Mutating a minibinder against superoxide dismutase

The target is a fungal superoxide dismutase from Dikarya, an enzyme that converts superoxide to oxygen and hydrogen peroxide.

Target sequence: MSSKFELPPLPYEYKALEPYISEEIMTLHHKKHHQTYVNGYNAAVESLSKLAGDSSPQAARQQIGLQSAIKFNGGGHINHSLFWKNLAPAGTTGLKSDGSGIETPSLAKAINETWKEEDSEDSKDCYKRFKDEFIAAALGIQGSGWAWLVLNAPKKRLEIITTPNQDPVLAPYVPLFGVDMWEHAFYLQYKNVKPDYLSAIWNVINFHEAEKRLNEGISSKGKM

The site is a largely helical surface bordered by loops, and a 64-residue minibinder lies against it with two helices.

Starting binder: ESEQLKIKKKVIRLIFIILNAMRRYLGMEDPFKKQFDKLKKKFTEADSEFKDDFDSLEKEDEDD

The two are predicted to dock like this:
């Protein structure tokens, strides 16, 4: 068995997210971009292992550079591994057909509780506020990064956060789903029109996977 | 502690954070253990003081 990370397979065909995310993007994004993060992480860990016995100032400077490479490539591998699973072909995602919400009961309840403004508010209004807030957070990213729906495990509440570059979601948060806001995720199809990308990708966000992650995060005391 | 030792401890903690995220989010228990144990061996052989750092991280990872 290898101690190196490997590129995980997609859970669907490369064309499966058409017309929302093109086969061309999915092919390059998975086979090239994600593979590069895997290779970069493996190389950085190997280099670090070789420096374990070297106490020189030069080795210390090299180890500082390796911290950056490990965080960037390791984070990139984590983020993209989560990403493929939190996407799914349209019609299989748990979105209601009328666009009024999601069918996933635990996540729907958590969204209602987090985004209600009154105790008896209609769930479709809570869902709309959630979606609007997520899209606004994604559009507000300066440079490259990710927008995430997360569970704040200690508080048992949902939050929307952003991470710069390839920084992974860290404790105490549990990532439920993320959307890649790097240009490699959308530029070949949507060019500079981020709102069109976000409108499109919403049709393929896998809320069943987000539900699974929510339920696992709630039941996994202390592992977060 | 020397400055070089502090840097190595930071890198070890960073790797643990990345590997733990892989284990938790992606279910990669065996790759986590193999890579962590390999690094623990390499660093502890170089300086036995690192054993405490790795043991502390393993303790943080234990159930409840």
């Amino acid at each position: 068995m290898s101690s190196k990370f490997e590129l995980p397979p997609l859970p669907y065909e490369y064309k499966a997210l058409e017309p929302y995310i093109s086969e061309e993007i999915m092919t390059l994004h998975h086979k090239k971009h994600h593979q590069t993060y895997v290779n970069g992480y493996n190389a950085a860990v190997e280099s670090l292992s070789k420096l374990a016995g070297d106490s020189s100032p030069q080795a210390a400077r090299q180890q500082i550079g390796l911290q950056s490479a490990i965080k960037f490539n390791g984070g990139g591998h984590i983020n993209h591994s989560l990403f493929w699973k939190n996407l799914a072909p349209a019609g299989t995602t748990g979105l209601k057909s009328d666009g009024s919400g999601i069918e996933t009961p635990s996540l729907a309840k958590a969204i209602n509780e987090t985004w209600k403004e009154e105790d008896s508010e209609d769930s479709k209004d809570c869902y709309k506020r959630f979606k609007d807030e997520f899209i606004a957070a994604a559009l507000g990213i300066q440079g490259s990064g990710w927008a995430w729906l997360v569970l704040n495990a200690p508080k048992k509440r949902l939050e929307i956060i952003t991470t710069p570059n390839q920084d992974p979601v860290l404790a105490p948060y549990v990532p439920l789903f993320g959307v890649d806001m790097w240009e490699h995720a959308f530029y070949l199809q949507y060019k500079n029109v981020k709102p069109d990308y976000l409108s499109a990708i919403w049709n393929v966000i896998n809320f069943h996977e987000a539900e699974k992650r929510l339920n696992e995060g709630i039941s996994s005391k202390g592992k977060m | 502690e020397s400055e070089q030792l502090k840097i190595k401890k930071k890198v070890i903690r960073l790797i643990f954070i990345i590997l733990n995220a892989m284990r938790r989010y992606l279910g990669m228990e065996d790759p986590f253990k193999k890579q962590f144990d390999k690094l623990k061996k390499k660093f502890t052989e170089a300086d036995s003081e690192f054993k405490d750092d790795f043991d502390s991280l393993e303790k943080e990872d234990e159930d409840d």

Binder helix 1 runs from target A60 and I64, past I70 and I78, to L82 and P175. Helix 2 lies beside target Y41, V45 and A52. All structures and binding outcomes here are computational estimates, and none has been measured. Each variant makes one mutation in the parent, the best binder so far, and the mutation is carried forward only if predicted binding improves.

1. Problem: What does P31->I do in binder helix 2? Solution: Predicted binding is greatly improved, and this variant becomes the parent. Proline has no lasting contact with the target, whereas isoleucine rests against target S3 and F5. Binder I18 also reaches target F5, and binder A21 meets target I78. Both the added nonpolar contact and the removal of a helix-straining proline may contribute.

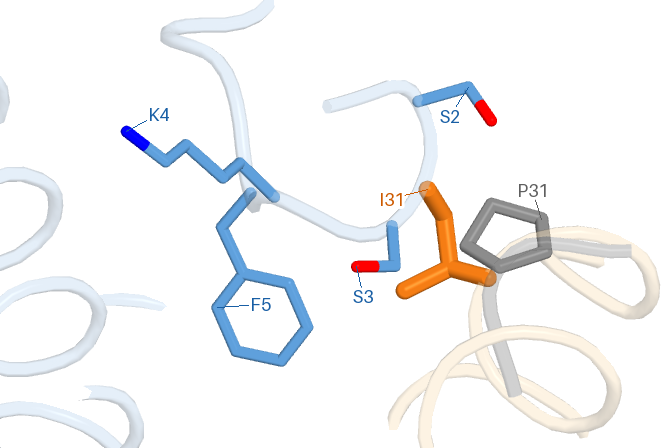
P31->I beside target S3 and F5, with the old side chain gray, the new one orange and target residues blue. These views use one predicted model apiece and draw its polar contacts as dashes; only those that persist from model to model count as bonds in the text.

2. Problem: How does L14->E fare in the middle of helix 1? Solution: It is expected to hurt. Leucine touches target Q67, I70 and K71, and glutamate loses I70. No salt bridge with K71 appears, so the new charge probably offers little in return.

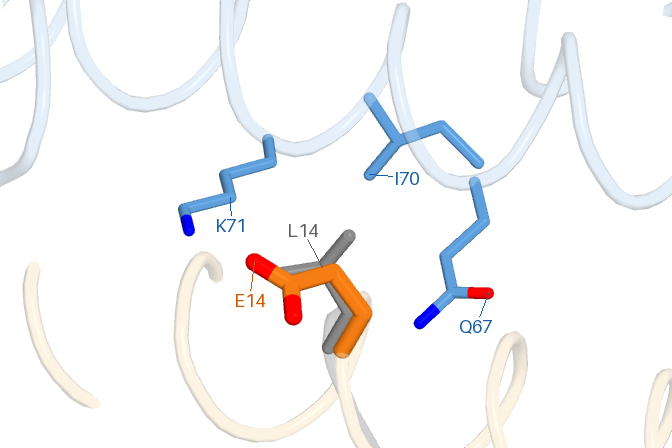
L14->E with target Q67, I70 and K71.

3. Problem: What follows from Y25->D, late in helix 1? Solution: Predicted binding is reduced. Tyrosine lies against target L82 and P175 and hydrogen-bonds to the backbone of target V169. Aspartate keeps L82 and P175 but loses the bond, and its charge likely suits these nonpolar neighbours poorly.

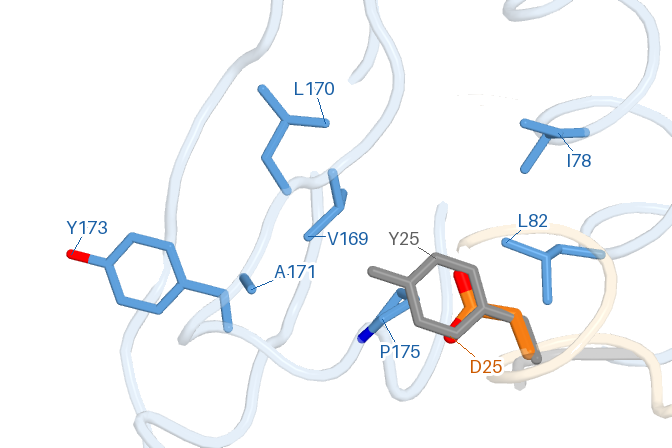
Y25->D with target L82, V169 and P175.

4. Problem: What happens with L26->V, one position along? Solution: This variant is expected to be a much weaker binder. Leucine spans target S81 and L82, while the shorter valine reaches only S81. Binder Y25 also loses its bond to target V169, suggesting that leucine helps hold this end of the helix in place.

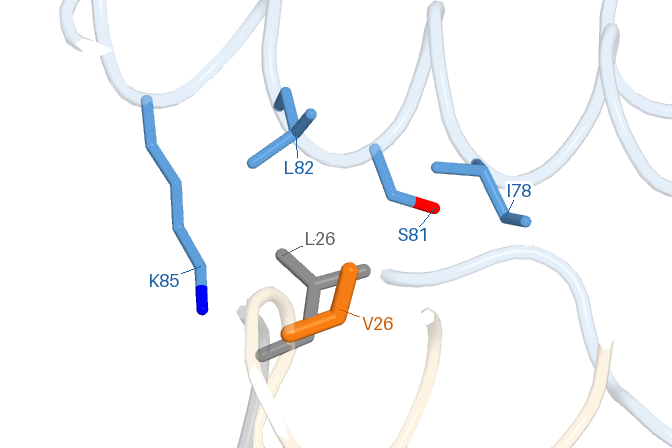
L26->V with target S81 and L82.

5. Problem: In helix 2, what is the effect of L39->K? Solution: Predicted binding is sharply reduced. Lysine touches target V45 just as leucine does, but binder Q35 loses its hydrogen bond and packing with target Y41. A charge beside the nonpolar valine may unsettle this stretch of the helix.

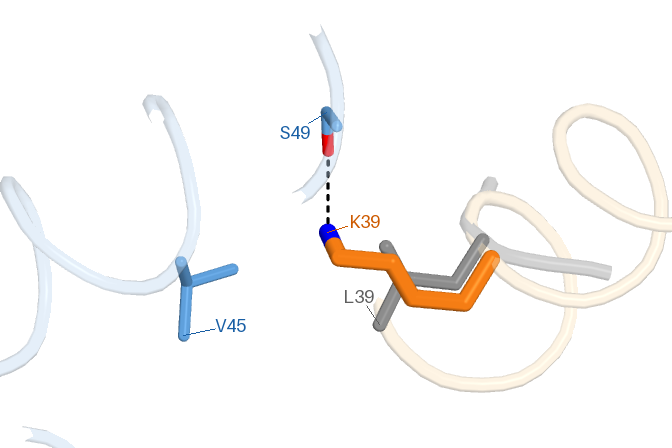
L39->K with target V45 and S49.

6. Problem: How does Y25->I compare with the parent? Solution: It is expected to hurt greatly. Isoleucine retains tyrosine's contacts with target L82 and P175, but it has no hydroxyl, and the bond to target V169 disappears. Binder I18 also parts from target F5. Hydrophobicity alone appears insufficient here.

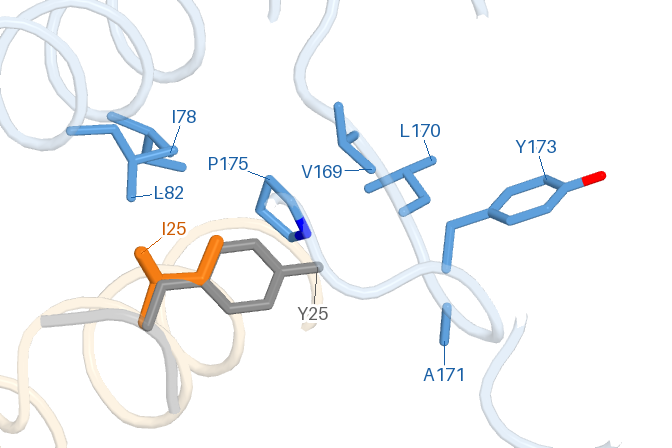
Y25->I with target L82, V169 and P175.

7. Problem: What does I18->M do in helix 1? Solution: A weaker binder is expected. Isoleucine sits among target F5, Y41, G74 and I78, whereas methionine keeps only G74 and extends toward target P168. The branched side chain probably fills this hollow better than a long, flexible one.

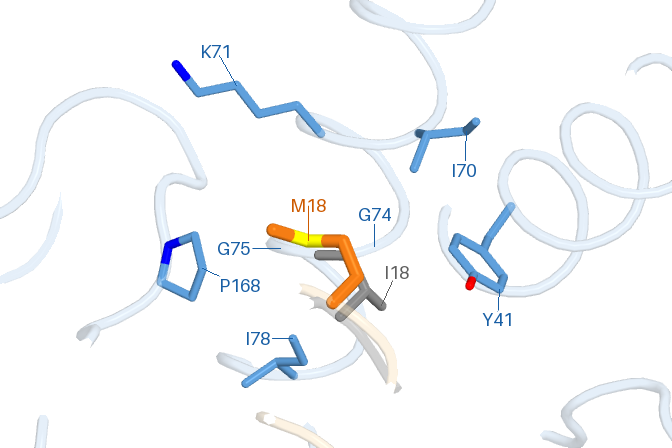
I18->M with target Y41, G74, I78 and P168.

8. Problem: What comes of V11->F, earlier in the same helix? Solution: Predicted binding is reduced. Phenylalanine keeps valine's contacts with target L48 and Q67 and adds target Q63 and L66. These gains do not explain the result, though the ring may be too bulky to sit comfortably.

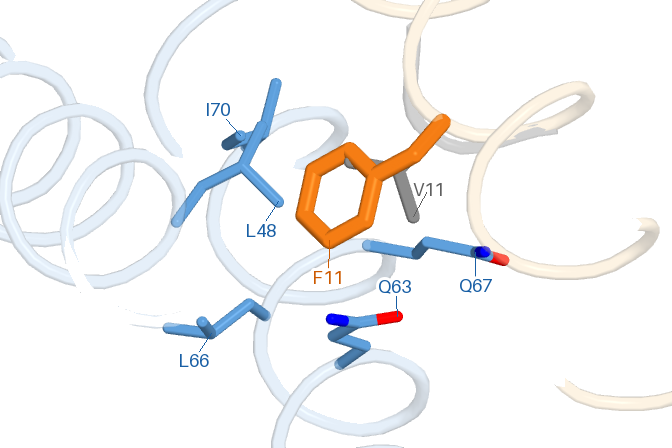
V11->F with target L48, Q63, L66 and Q67.

9. Problem: How does the binder respond to L14->F? Solution: The mutation is expected to hurt. The ring meets target Q67, I70 and K71, as leucine does, but binder I7, I18 and A21 lose contact with target Q63, F5 and I78, respectively. The extra bulk may shift helix 1. Together with the glutamate variant, this suggests that both size and polarity matter here.

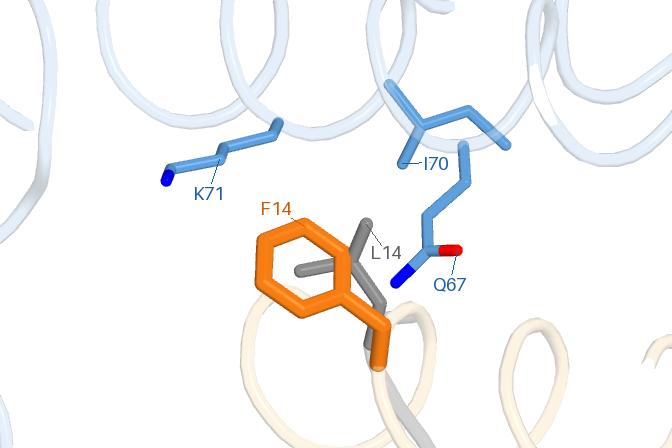
L14->F with target Q67, I70 and K71.

10. Problem: Near the start of helix 1, what does I7->Y change? Solution: Predicted binding is essentially unchanged, so the parent keeps isoleucine. Both side chains lie against target Q63 and I64. There seems to be room for a ring, but it finds no new partner.

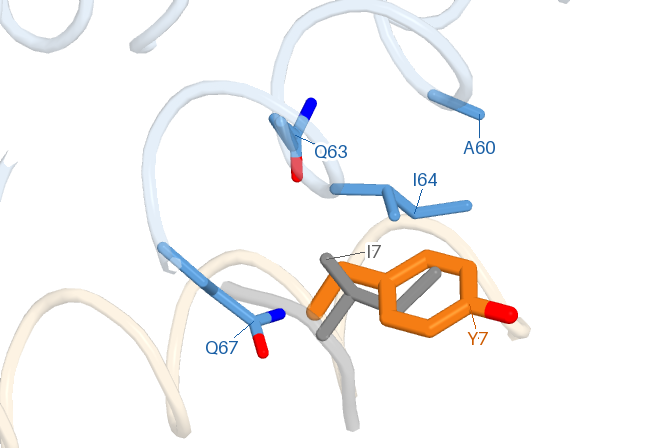
I7->Y with target Q63 and I64.

11. Problem: What is the effect of L26->Q? Solution: Predicted binding is greatly reduced. Glutamine stays against target S81 and even hydrogen-bonds to its backbone, but gives up leucine's contact with target L82. As with valine, the bond from binder Y25 to target V169 goes too. The new polar contact apparently cannot make up for these losses.

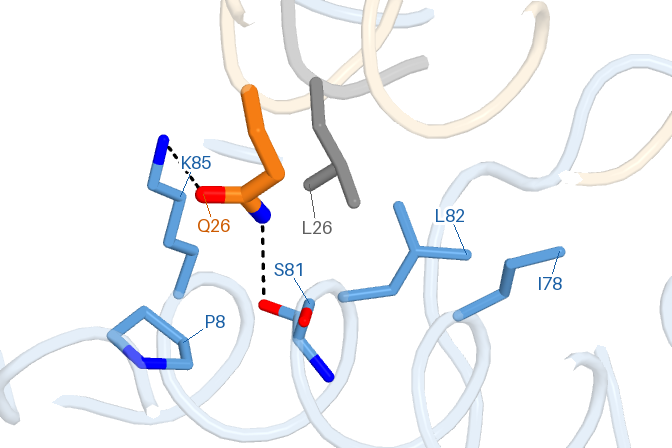
L26->Q with target S81 and L82.

12. Problem: How does K8->L fare in helix 1? Solution: It leaves predicted binding about the same and is not kept. Lysine hydrogen-bonds to the backbone of target A52 and D54. Leucine gives up those bonds, stays against target Q63 and adds target L48, while binder Q4 picks up a bond to target D54. The gains and losses plausibly cancel.

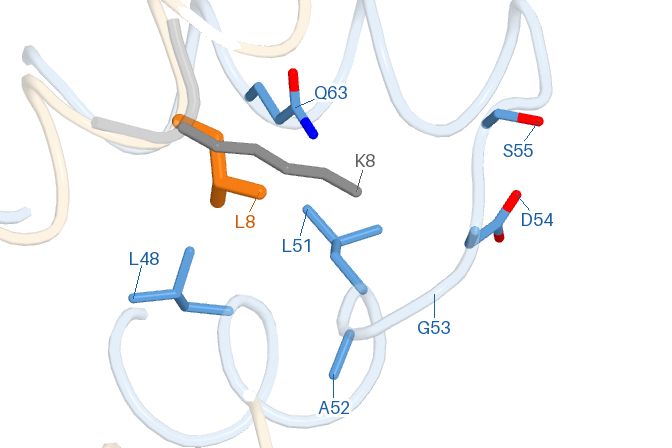
K8->L with target L48, A52, D54 and Q63.

13. Problem: What happens with Y25->V? Solution: A much weaker binder is expected. Valine touches target L82 but loses target P175 and the bond to target V169. All three replacements at this position lack that bond, which points to the value of tyrosine's reach and hydroxyl, although none separates the hydroxyl's role from the ring's.

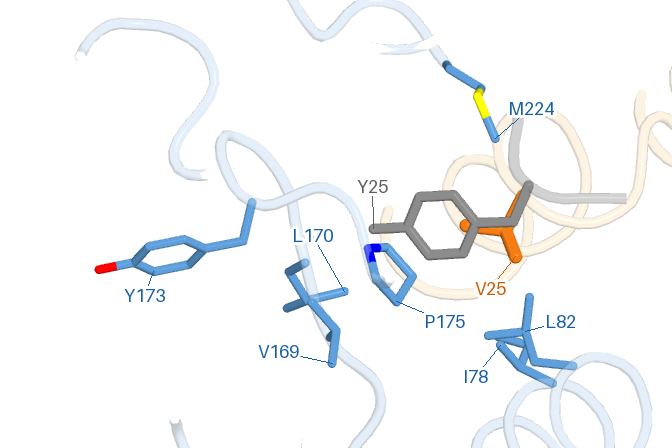
Y25->V with target L82, V169 and P175.

14. Problem: What does Q35->V do in helix 2? Solution: Predicted binding is reduced. Glutamine hydrogen-bonds to target Y41 and the backbone of target S3, and also touches target V45. Valine instead rests against target S3 and F5 without either bond, which seems a poor exchange.

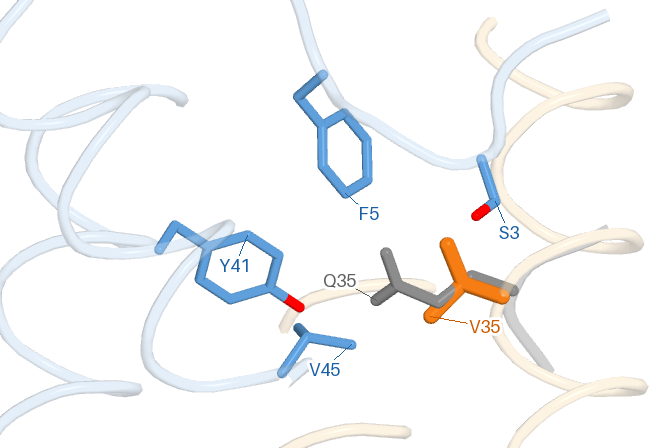
Q35->V with target S3, F5, Y41 and V45.

15. Problem: Farther along helix 2, what follows from A46->L? Solution: Predicted binding is about unchanged, and alanine stays. Leucine keeps the contact with target A52 and adds target G53, while binder K8 loses its bond to target D54. A larger side chain at this edge of the site appears to bring no net benefit.

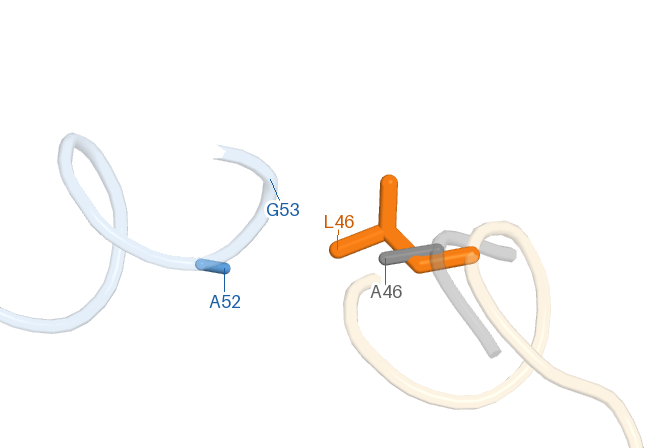
A46->L with target A52 and G53.

16. Problem: How does Q4->N fare at the start of helix 1? Solution: It is expected to help, and this variant becomes the parent. Glutamine touches target A60 and hydrogen-bonds to the backbone of target S55. Asparagine keeps both and adds bonds to the backbone of target D54 and S56, while binder K8 gains a bond to target Q63 and loses one to target A52. The shorter side chain probably positions its amide better against this loop.

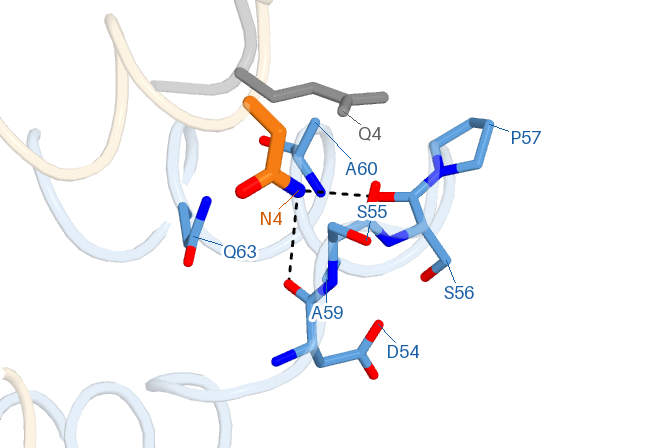
Q4->N with target D54, S55, S56 and A60.

17. Problem: What comes of F43->L in helix 2? Solution: The variant is expected to be a weaker binder than its parent. Phenylalanine covers target L48 and A52, while leucine reaches only A52. Binder N4 also loses its bond to target S56, and binder K8 its bonds to target D54 and Q63, so the ring may support that nearby network.

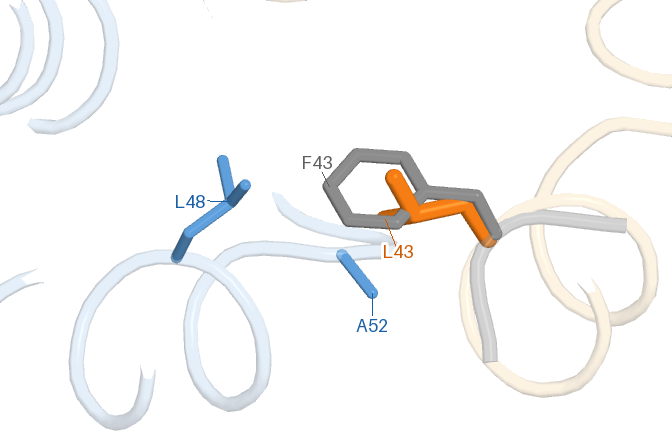
F43->L with target L48 and A52.

The best design overall carries P31->I and Q4->N. Its predicted binding is greatly improved over the start, and its interface is modelled with confidence.

Final binder: ESENLKIKKKVIRLIFIILNAMRRYLGMEDIFKKQFDKLKKKFTEADSEFKDDFDSLEKEDEDD

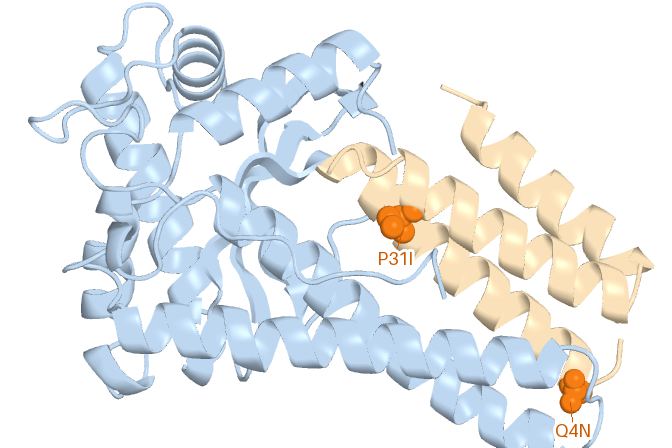
The final complex, with the target pale blue, the binder pale orange and the side chains from P31->I and Q4->N as orange spheres.

The predictions favor a closely fitted nonpolar core against this target. On binder helix 1, that means a small V11 against target L48, L14 against target I70, a branched I18 among target F5, Y41 and I78, and an L26 long enough to reach target L82. On helix 2, they favor I31 against target F5, L39 against target V45 and an aromatic F43 across target L48 and A52.

Around that core, they favor hydrogen bonds made at the proper reach, mostly to backbone: binder N4 to the target loop from D54 to S56, binder Y25 to target V169, and binder Q35 to target S3 and Y41. Binder positions 7, 8 and 46 tolerate the replacements tried, without predicted gain. The changes they disfavor in the binder are charge in place of L14, Y25 or L39, a ring at 11 or 14, methionine at 18, glutamine at 26, and smaller side chains at 25, 26, 35 or 43.